Engineer: The target is a DUF5615 family PIN-like protein from Cyanophyceae: MVWQEVCAEKRFFITLDLDFSDVRRFPPGTHPGILLLRSRNRSRQAVLEILTRVVNEQSLTALKGCLVVADEIQTRIRRPLQNP

The starting binder is a nanobody: QVQLVESGGGVVQAGGSLRLSCAASGSDFEIVMDAWYRQAPGNVRRLVAAILVENGKTNYEDSVRGRFTISRDNAENTVSLQMNSLKPEDTAIYYCNVITEPNGRLTFELSWGQGTQVTVSS

Co-folded model of the target and the binder:
């Protein structure tokens, strides 16, 4: 299972699968980090251009444990809950 | 799983040049993007240059544009960074990064090299 391997190996996970946006199932702070790419144009080149922008804008090493959702225009970051 | 080995770092005087290389090995993956990052003492690791494998499109941090060139040898799965007109502020540990698409799925993984030191003396 890809998700089980990601968690066992503590690998930052990049996907187009919108199921991973479900924070009840994948709470920030419980996984190594998820970058969800949302692209209207599903071509490989268009998806990789979003990825390139995110890599240029964000230090991916700083996003450990976060849920990051990026589309053609913007990047939204949901961070692990802190003990308030 | 991909293994990355960086080489080519060292000490050079300002105005000099270095060429970094990063060789990728392993099985059951396709590299979709290569990048070089750097981390100066006391700072976060930051992107220096990236190249998209599909079409060769490159992106550079503004401070290195025109001085650094990222390139890729597709046959050898090797990415290089030619660094010209080096300045003391280029001193950092340089890290190779690849984004792979294992097993042809629409998921991507990041892998990092161990880092190679570049020191530019004035």
């Amino acid at each position: 299972m890809v998700w089980q391997e990601v968690c066992a190996e503590k690998r930052f996970f990049i996907t187009l699968d919108l199921d991973f946006s479900d924070v009840r199932r994948f709470p920030p702070g419980t996984h190594p980090g998820i970058l969800l790419l949302r692209s209207r144009n599903r071509s490989r080149q268009a998806v990789l251009e979003i990825l390139t922008r995110v890599v240029n804008e964000q230090s991916l090493t700083a996003l450990k444990g976060c849920l990051v959702v990026a589309d053609e225009i913007q990047t939204r970051i949901r961070r692990p809950l802190q003990n308030p | 799983q991909v293994q990355l080995v960086e080489s080519g770092g060292g000490v050079v005087q300002a105005g000099g040049s270095l060429r970094l290389s990063c060789a990728a090995s392993g099985s059951d993956f396709e590299i979709v993007m290569d990048a070089w990052y750097r981390q100066a003492p006391g700072n976060v690791r930051r992107l220096v240059a990236a190249i998209l494998v599909e079409n060769g499109k490159t992106n550079y941090e503004d401070s290195v544009r025109g001085r650094f060139t990222i390139s890729r040898d597709n046959a050898e799965n090797t990415v290089s960074l030619q660094m010209n007109s080096l300045k003391p502020e280029d001193t950092a540990i340089y890290y190779c990064n690849v984004i792979t698409e294992p097993n042809g799925r629409l998921t991507f993984e990041l892998s990092w090299g161990q880092g190679t030191q570049v020191t530019v003396s004035s």

Where do they meet?

Analyst: The binder covers a helical target surface running from Arg44 through Leu48 and Leu51 to Thr61. Its CDR3 lies along a neighbouring strand, where binder Phe108 forms a backbone hydrogen bond with target Ile14. Numbering is sequential along each chain, not an antibody scheme. All structures and outcomes here are computed rather than measured, and may be mistaken.

Engineer: What is the predicted binding consequence of Met33→Ile in the binder?

Analyst: Improvement. This CDR1 position rests against target Leu51 and Thr52 before and after, so the stiffer, branched isoleucine may simply fit that helix better. This candidate becomes the parent, the design on which further mutations are made.

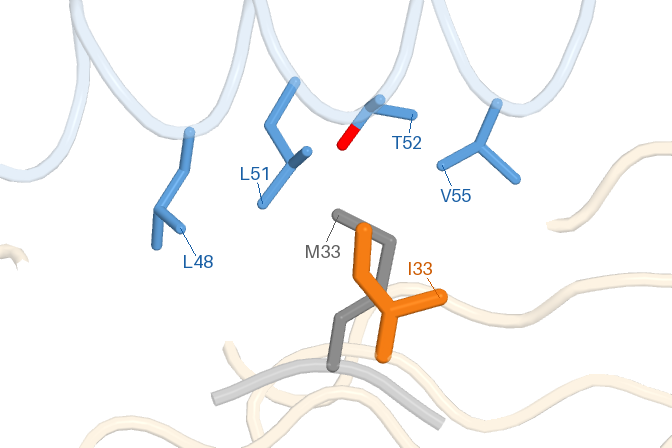
Met33→Ile beside target Leu48, Leu51, Thr52 and Val55, with the old side chain gray, the new one orange and target residues blue. The close-ups each come from a single predicted structure, whose polar contacts are dashed; the text follows the consensus of the predictions, so the two can differ.

Engineer: Should Glu54→Asp + Ile99→Val bind worse than the parent?

Analyst: Yes, it is predicted to bind worse. In CDR2, Asp54 forms a salt bridge with target Arg44, which the parent's glutamate only grazes. In CDR3, however, valine scarcely reaches target Leu51, where isoleucine sits snugly. Lost hydrophobic contact may outweigh the charge pair, though neither mutation is isolated. The parent stays.

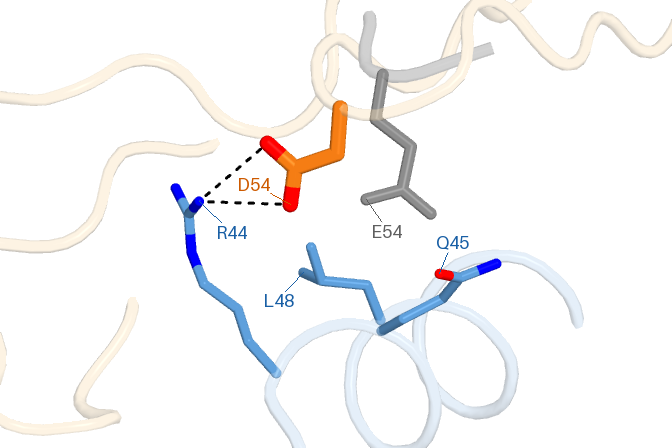
Glu54→Asp near target Arg44, Gln45 and Leu48.

Engineer: Would one anticipate weaker binding from Pro102→Ile + Leu106→Phe + Glu109→Asp?

Analyst: No, better binding is expected, and all three carry forward. Binder Leu106 lies against target Leu16, Arg44 and Val47. With the mutations the pose shifts: Phe106 pairs its backbone with target Ile14 and nestles among Ile14, Leu48 and Leu51, while binder Phe108 now pairs with target Phe12. In effect, CDR3 has slid along the strand. Binder Ile102 gains only glancing contact, and position 109 stays at the fringe. The new ring plausibly anchors this arrangement, but the credit belongs to the set.

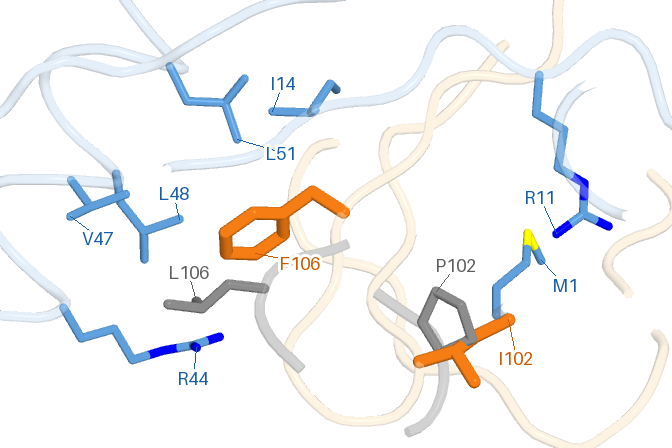
Leu106→Phe and Pro102→Ile, with the old binder laid onto the new pose, near target Arg11, Ile14, Leu48 and Leu51.

Engineer: How does Phe106→Tyr + Phe108→Ser change affinity?

Analyst: It is predicted to lower it sharply. Tyr106 keeps the same neighbours but loses the backbone bond to target Ile14. Ser108 keeps its backbone bond to target Phe12 but gives up contact with Leu60. A hydroxyl in a greasy patch and a missing ring could both be costly. Neither is kept.

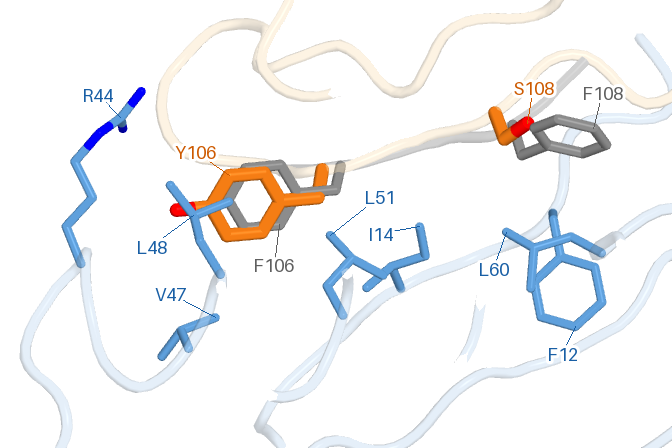
Phe106→Tyr + Phe108→Ser among target Phe12, Ile14, Leu48, Leu51 and Leu60.

Engineer: Is Asn59→Val likely to gain or lose affinity?

Analyst: It is expected to lose a great deal, so the parent stands. Asn59 in CDR2 sits against target Asn56, whereas valine meets Leu48 in a shifted pose, and binder Ile33 leaves target Leu51. The polar amide may help hold the binder in place along the helix.

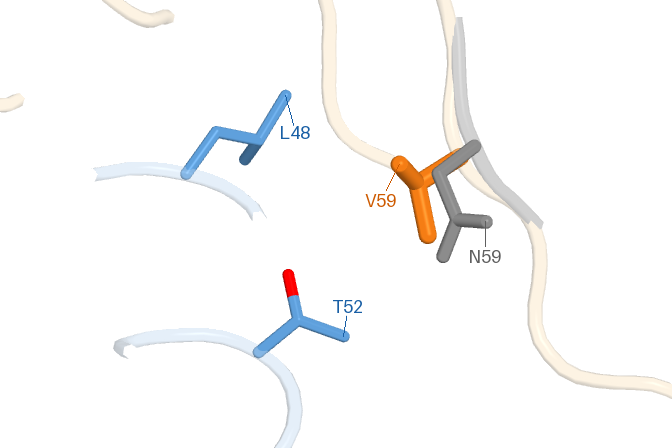
Asn59→Val near target Leu48 and Thr52, with the old binder laid onto the new pose.

Engineer: Suppose I introduce Asn59→Thr + Ser111→Tyr. What happens to binding?

Analyst: Predicted binding falls steeply, and both are dropped. Thr59 stays against target Asn56 and hydrogen-bonds to it, while Tyr111 loses serine's faint contact with target Lys10. The pose moves, and binder Phe106 loses its hold on target Ile14. That disruption may matter more than the added bond, but either mutation could cause it.

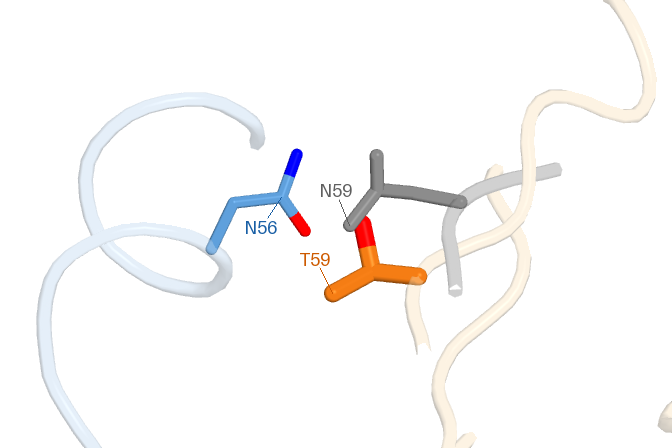
Asn59→Thr beside target Asn56.

Engineer: What is predicted for binding with Phe106→Trp?

Analyst: Decline. Tryptophan retains the backbone bond and phenylalanine's neighbours, and also reaches target Leu37 and Val47. The contacts don't explain the loss, though the larger ring may crowd the site. Phenylalanine stays.

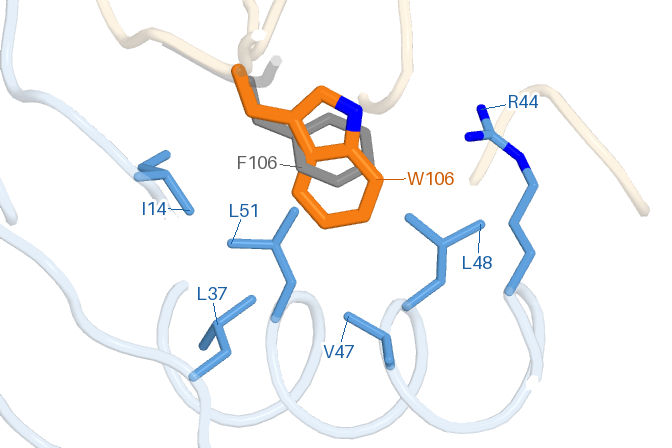
Phe106→Trp among target Ile14, Leu37, Val47, Leu48 and Leu51.

Engineer: Should Asp28→Asn + Phe29→Leu bind worse than the parent?

Analyst: No, it is predicted to bind better, and it becomes the parent. Neither CDR1 position has a lasting target contact before or after. Elsewhere, binder Glu54 settles against target Leu48, and binder Ile99 against target Leu51. The benefit may be indirect, perhaps through loop shape.

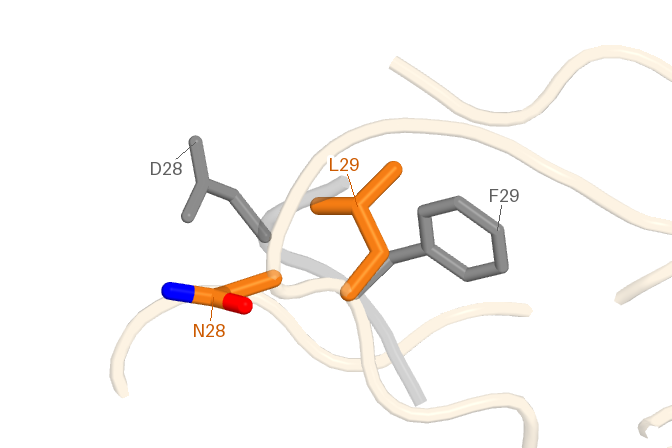
Asp28→Asn + Phe29→Leu, with no target residue close enough to draw.

Engineer: Would one anticipate weaker binding from Asp109→Tyr?

Analyst: Yes, much weaker binding is expected. Aspartate only skims target Glu9, Lys10 and Arg11. Tyrosine hydrogen-bonds to target Glu5 and leans on Arg11 and Phe13, but the pose shifts and binder Phe106 loses its backbone bond to target Ile14. The local gains seem to cost strand pairing, and Asp109 stays.

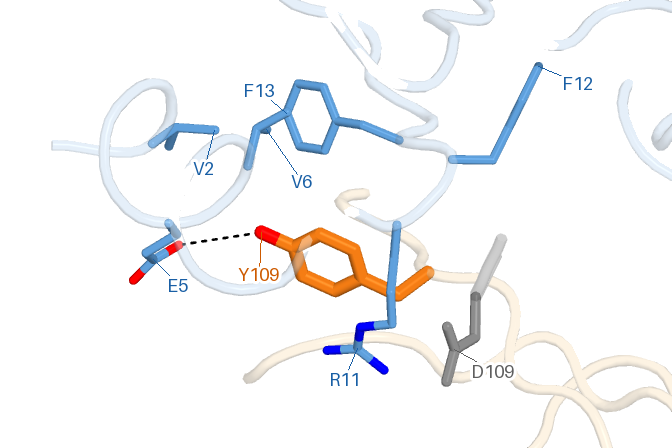
Asp109→Tyr near target Glu5, Arg11 and Phe13, with the old binder laid onto the new pose.

Engineer: How does Leu52→Phe change affinity?

Analyst: The prediction is a large drop, so it is set aside. Leu52 in CDR2 touches target Leu48. The candidate cannot be placed reliably on the target, so its contacts are unknown, and crowding by the ring is only a guess.

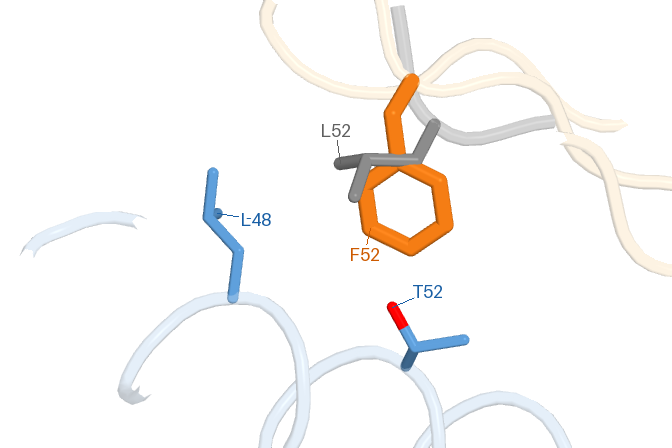
Leu52→Phe with target Leu48 and Thr52.

Engineer: Is Arg105→Asn likely to gain or lose affinity?

Analyst: It is expected to gain a great deal. Both side chains lie against target Phe13, but asparagine adds a hydrogen bond to Thr15. A short, neutral polar group seems to suit this strand, perhaps securing CDR3 right beside Phe106. This is the new parent.

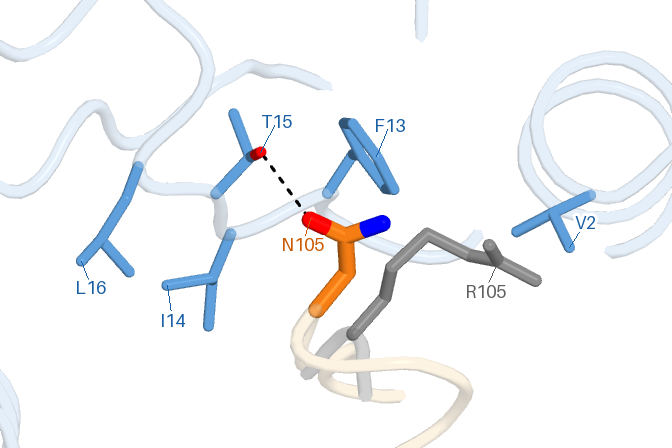
Arg105→Asn beside target Phe13, Ile14 and Thr15.

Engineer: What happens if I introduce Asn105→Leu + Phe106→Leu + Ser111→Gly?

Analyst: Modelled binding decreases greatly, and none is kept. Leu105 touches target Val2 and Phe13 but lacks the bond to Thr15. Leu106 keeps its backbone pairing, yet trades side-chain contact with target Ile14, Leu48 and Leu51 for Val47. Gly111 has no stable contact, and the pose shifts. Any of these could contribute.

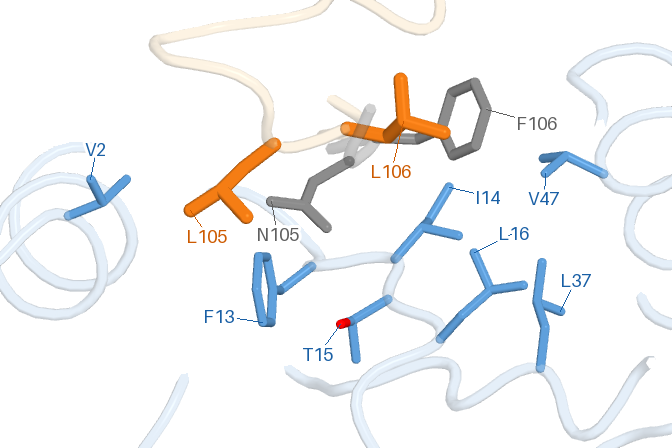
Asn105→Leu and Phe106→Leu near target Val2, Phe13, Ile14, Thr15 and Val47.

Engineer: Briefly, what is the predicted consequence of Ser111→Tyr alone?

Analyst: A steep decline, so serine stays. It just brushes target Glu9 and Lys10, while tyrosine finds no steady partner. The binder shifts, and its Asn105 loses target Phe13 and Thr15. Both candidates carrying Tyr111 move and fare badly, suggesting that bulk here disturbs how CDR3 sits.

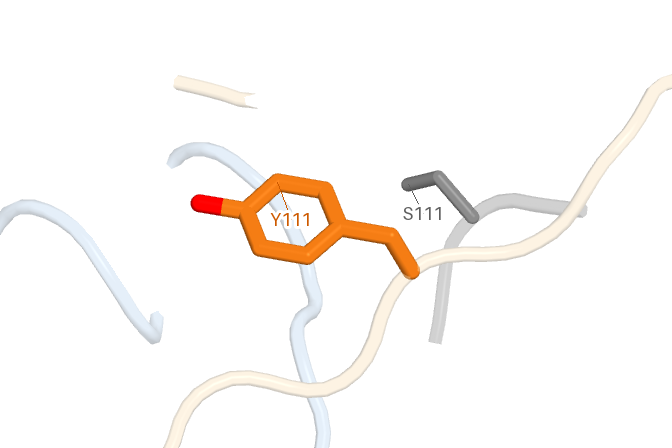
Ser111→Tyr, with the old binder laid onto the new pose and no target residue close enough to draw.

Engineer: Should Leu110→Arg bind worse than the parent?

Analyst: Yes, far worse by prediction. Leu110 pairs its backbone with target Lys10 and tucks among Lys10, Phe12, Pro32, Thr61 and Lys64. Arginine keeps only Phe12 and Lys64, and puts its positive charge near that lysine, probably causing repulsion. Hydrogen bonds from binder Asn59 to target Asn56 and from binder Trp112 to target Thr61 also go. The parent stands.

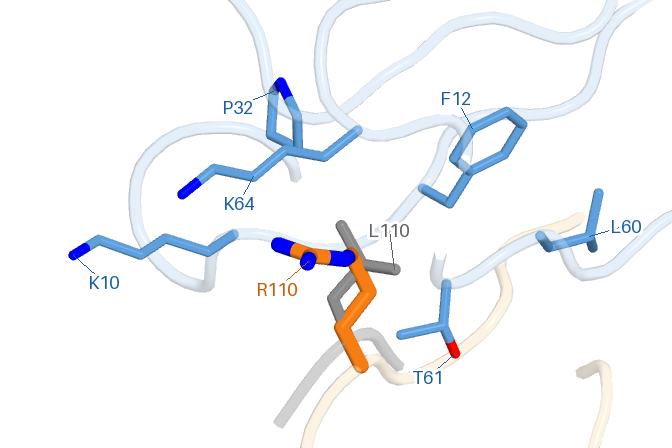
Leu110→Arg among target Lys10, Phe12, Pro32, Thr61 and Lys64.

Engineer: Would one anticipate weaker binding from Leu110→Tyr?

Analyst: Yes, much weaker binding is expected, and leucine stays. Tyrosine contacts target Phe12, Ile14 and Leu60, but the backbone bond to Lys10 disappears, as does binder Trp112's bond to target Thr61. Since a neutral replacement also suffers, shape probably matters here beyond charge.

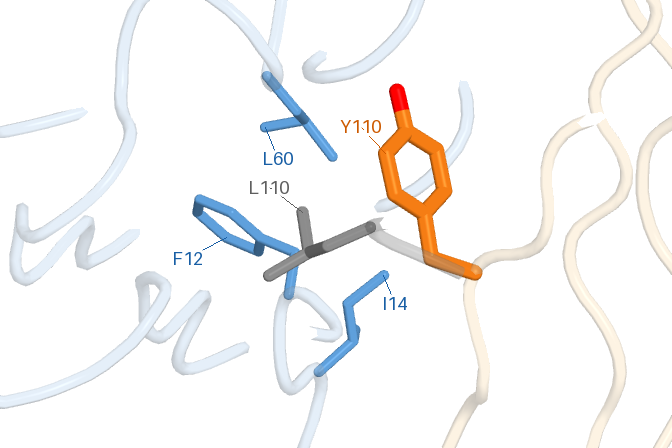
Leu110→Tyr near target Phe12, Ile14 and Leu60, with the old binder laid onto the new pose.

Engineer: How does Asp109→Glu change affinity?

Analyst: It is predicted to lower it greatly, so it is not kept. The longer side chain turns a marginal contact with target Arg11 into a salt bridge, but the pose shifts and binder Asn105 loses target Phe13 and Thr15. As with tyrosine, engaging Arg11 more closely seems to pull CDR3 out of position.

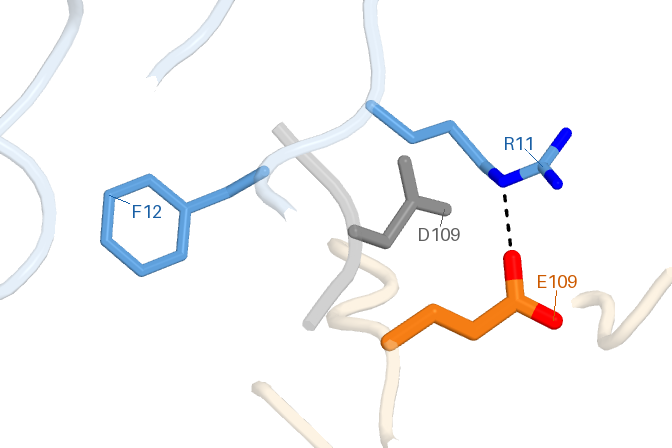
Asp109→Glu near target Arg11 and Phe12, with the old binder laid onto the new pose.

Engineer: Which design comes out best overall?

Analyst: The one carrying Asp28→Asn + Phe29→Leu + Met33→Ile + Pro102→Ile + Arg105→Asn + Leu106→Phe + Glu109→Asp. It is predicted to bind far better than the start, with a confidently modelled interface. Its sequence is: QVQLVESGGGVVQAGGSLRLSCAASGSNLEIVIDAWYRQAPGNVRRLVAAILVENGKTNYEDSVRGRFTISRDNAENTVSLQMNSLKPEDTAIYYCNVITEINGNFTFDLSWGQGTQVTVSS

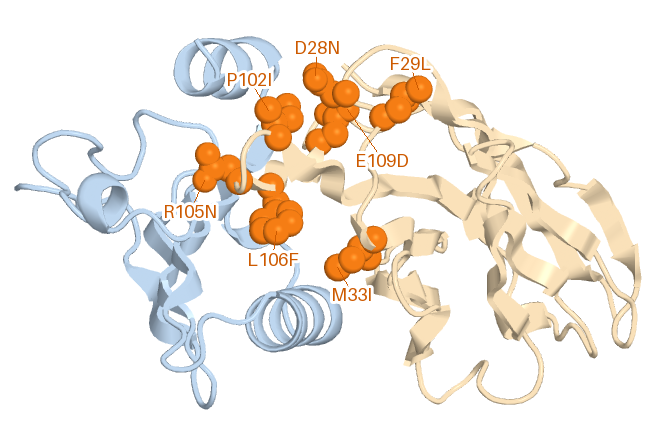
The final complex, with the target pale blue, the binder pale orange and side chains that differ from the start as orange spheres.

Engineer: What does this target want from a binder?

Analyst: The predictions favor a CDR3 running along the target's strand, with binder positions 106, 108 and 110 pairing backbones with target Ile14, Phe12 and Lys10. They favor phenylalanine at 106 and probably 108, leucine at 110, and a short amide at 105 to reach target Thr15.

On the helix, the favored design covers target Leu48 and Leu51 with aliphatic binder residues Ile33, Leu52 and Ile99. Around them, binder Glu54 and Glu101 pair with target Arg44, binder Asn59 bonds to target Asn56, and binder Trp112 to target Thr61.

The predictions disfavor extra bulk at binder positions 52, 106 and 111, valine at 59, arginine or tyrosine at 110, and lengthening Asp109. Above all, they argue against gaining a local contact at the expense of CDR3's hold on the strand.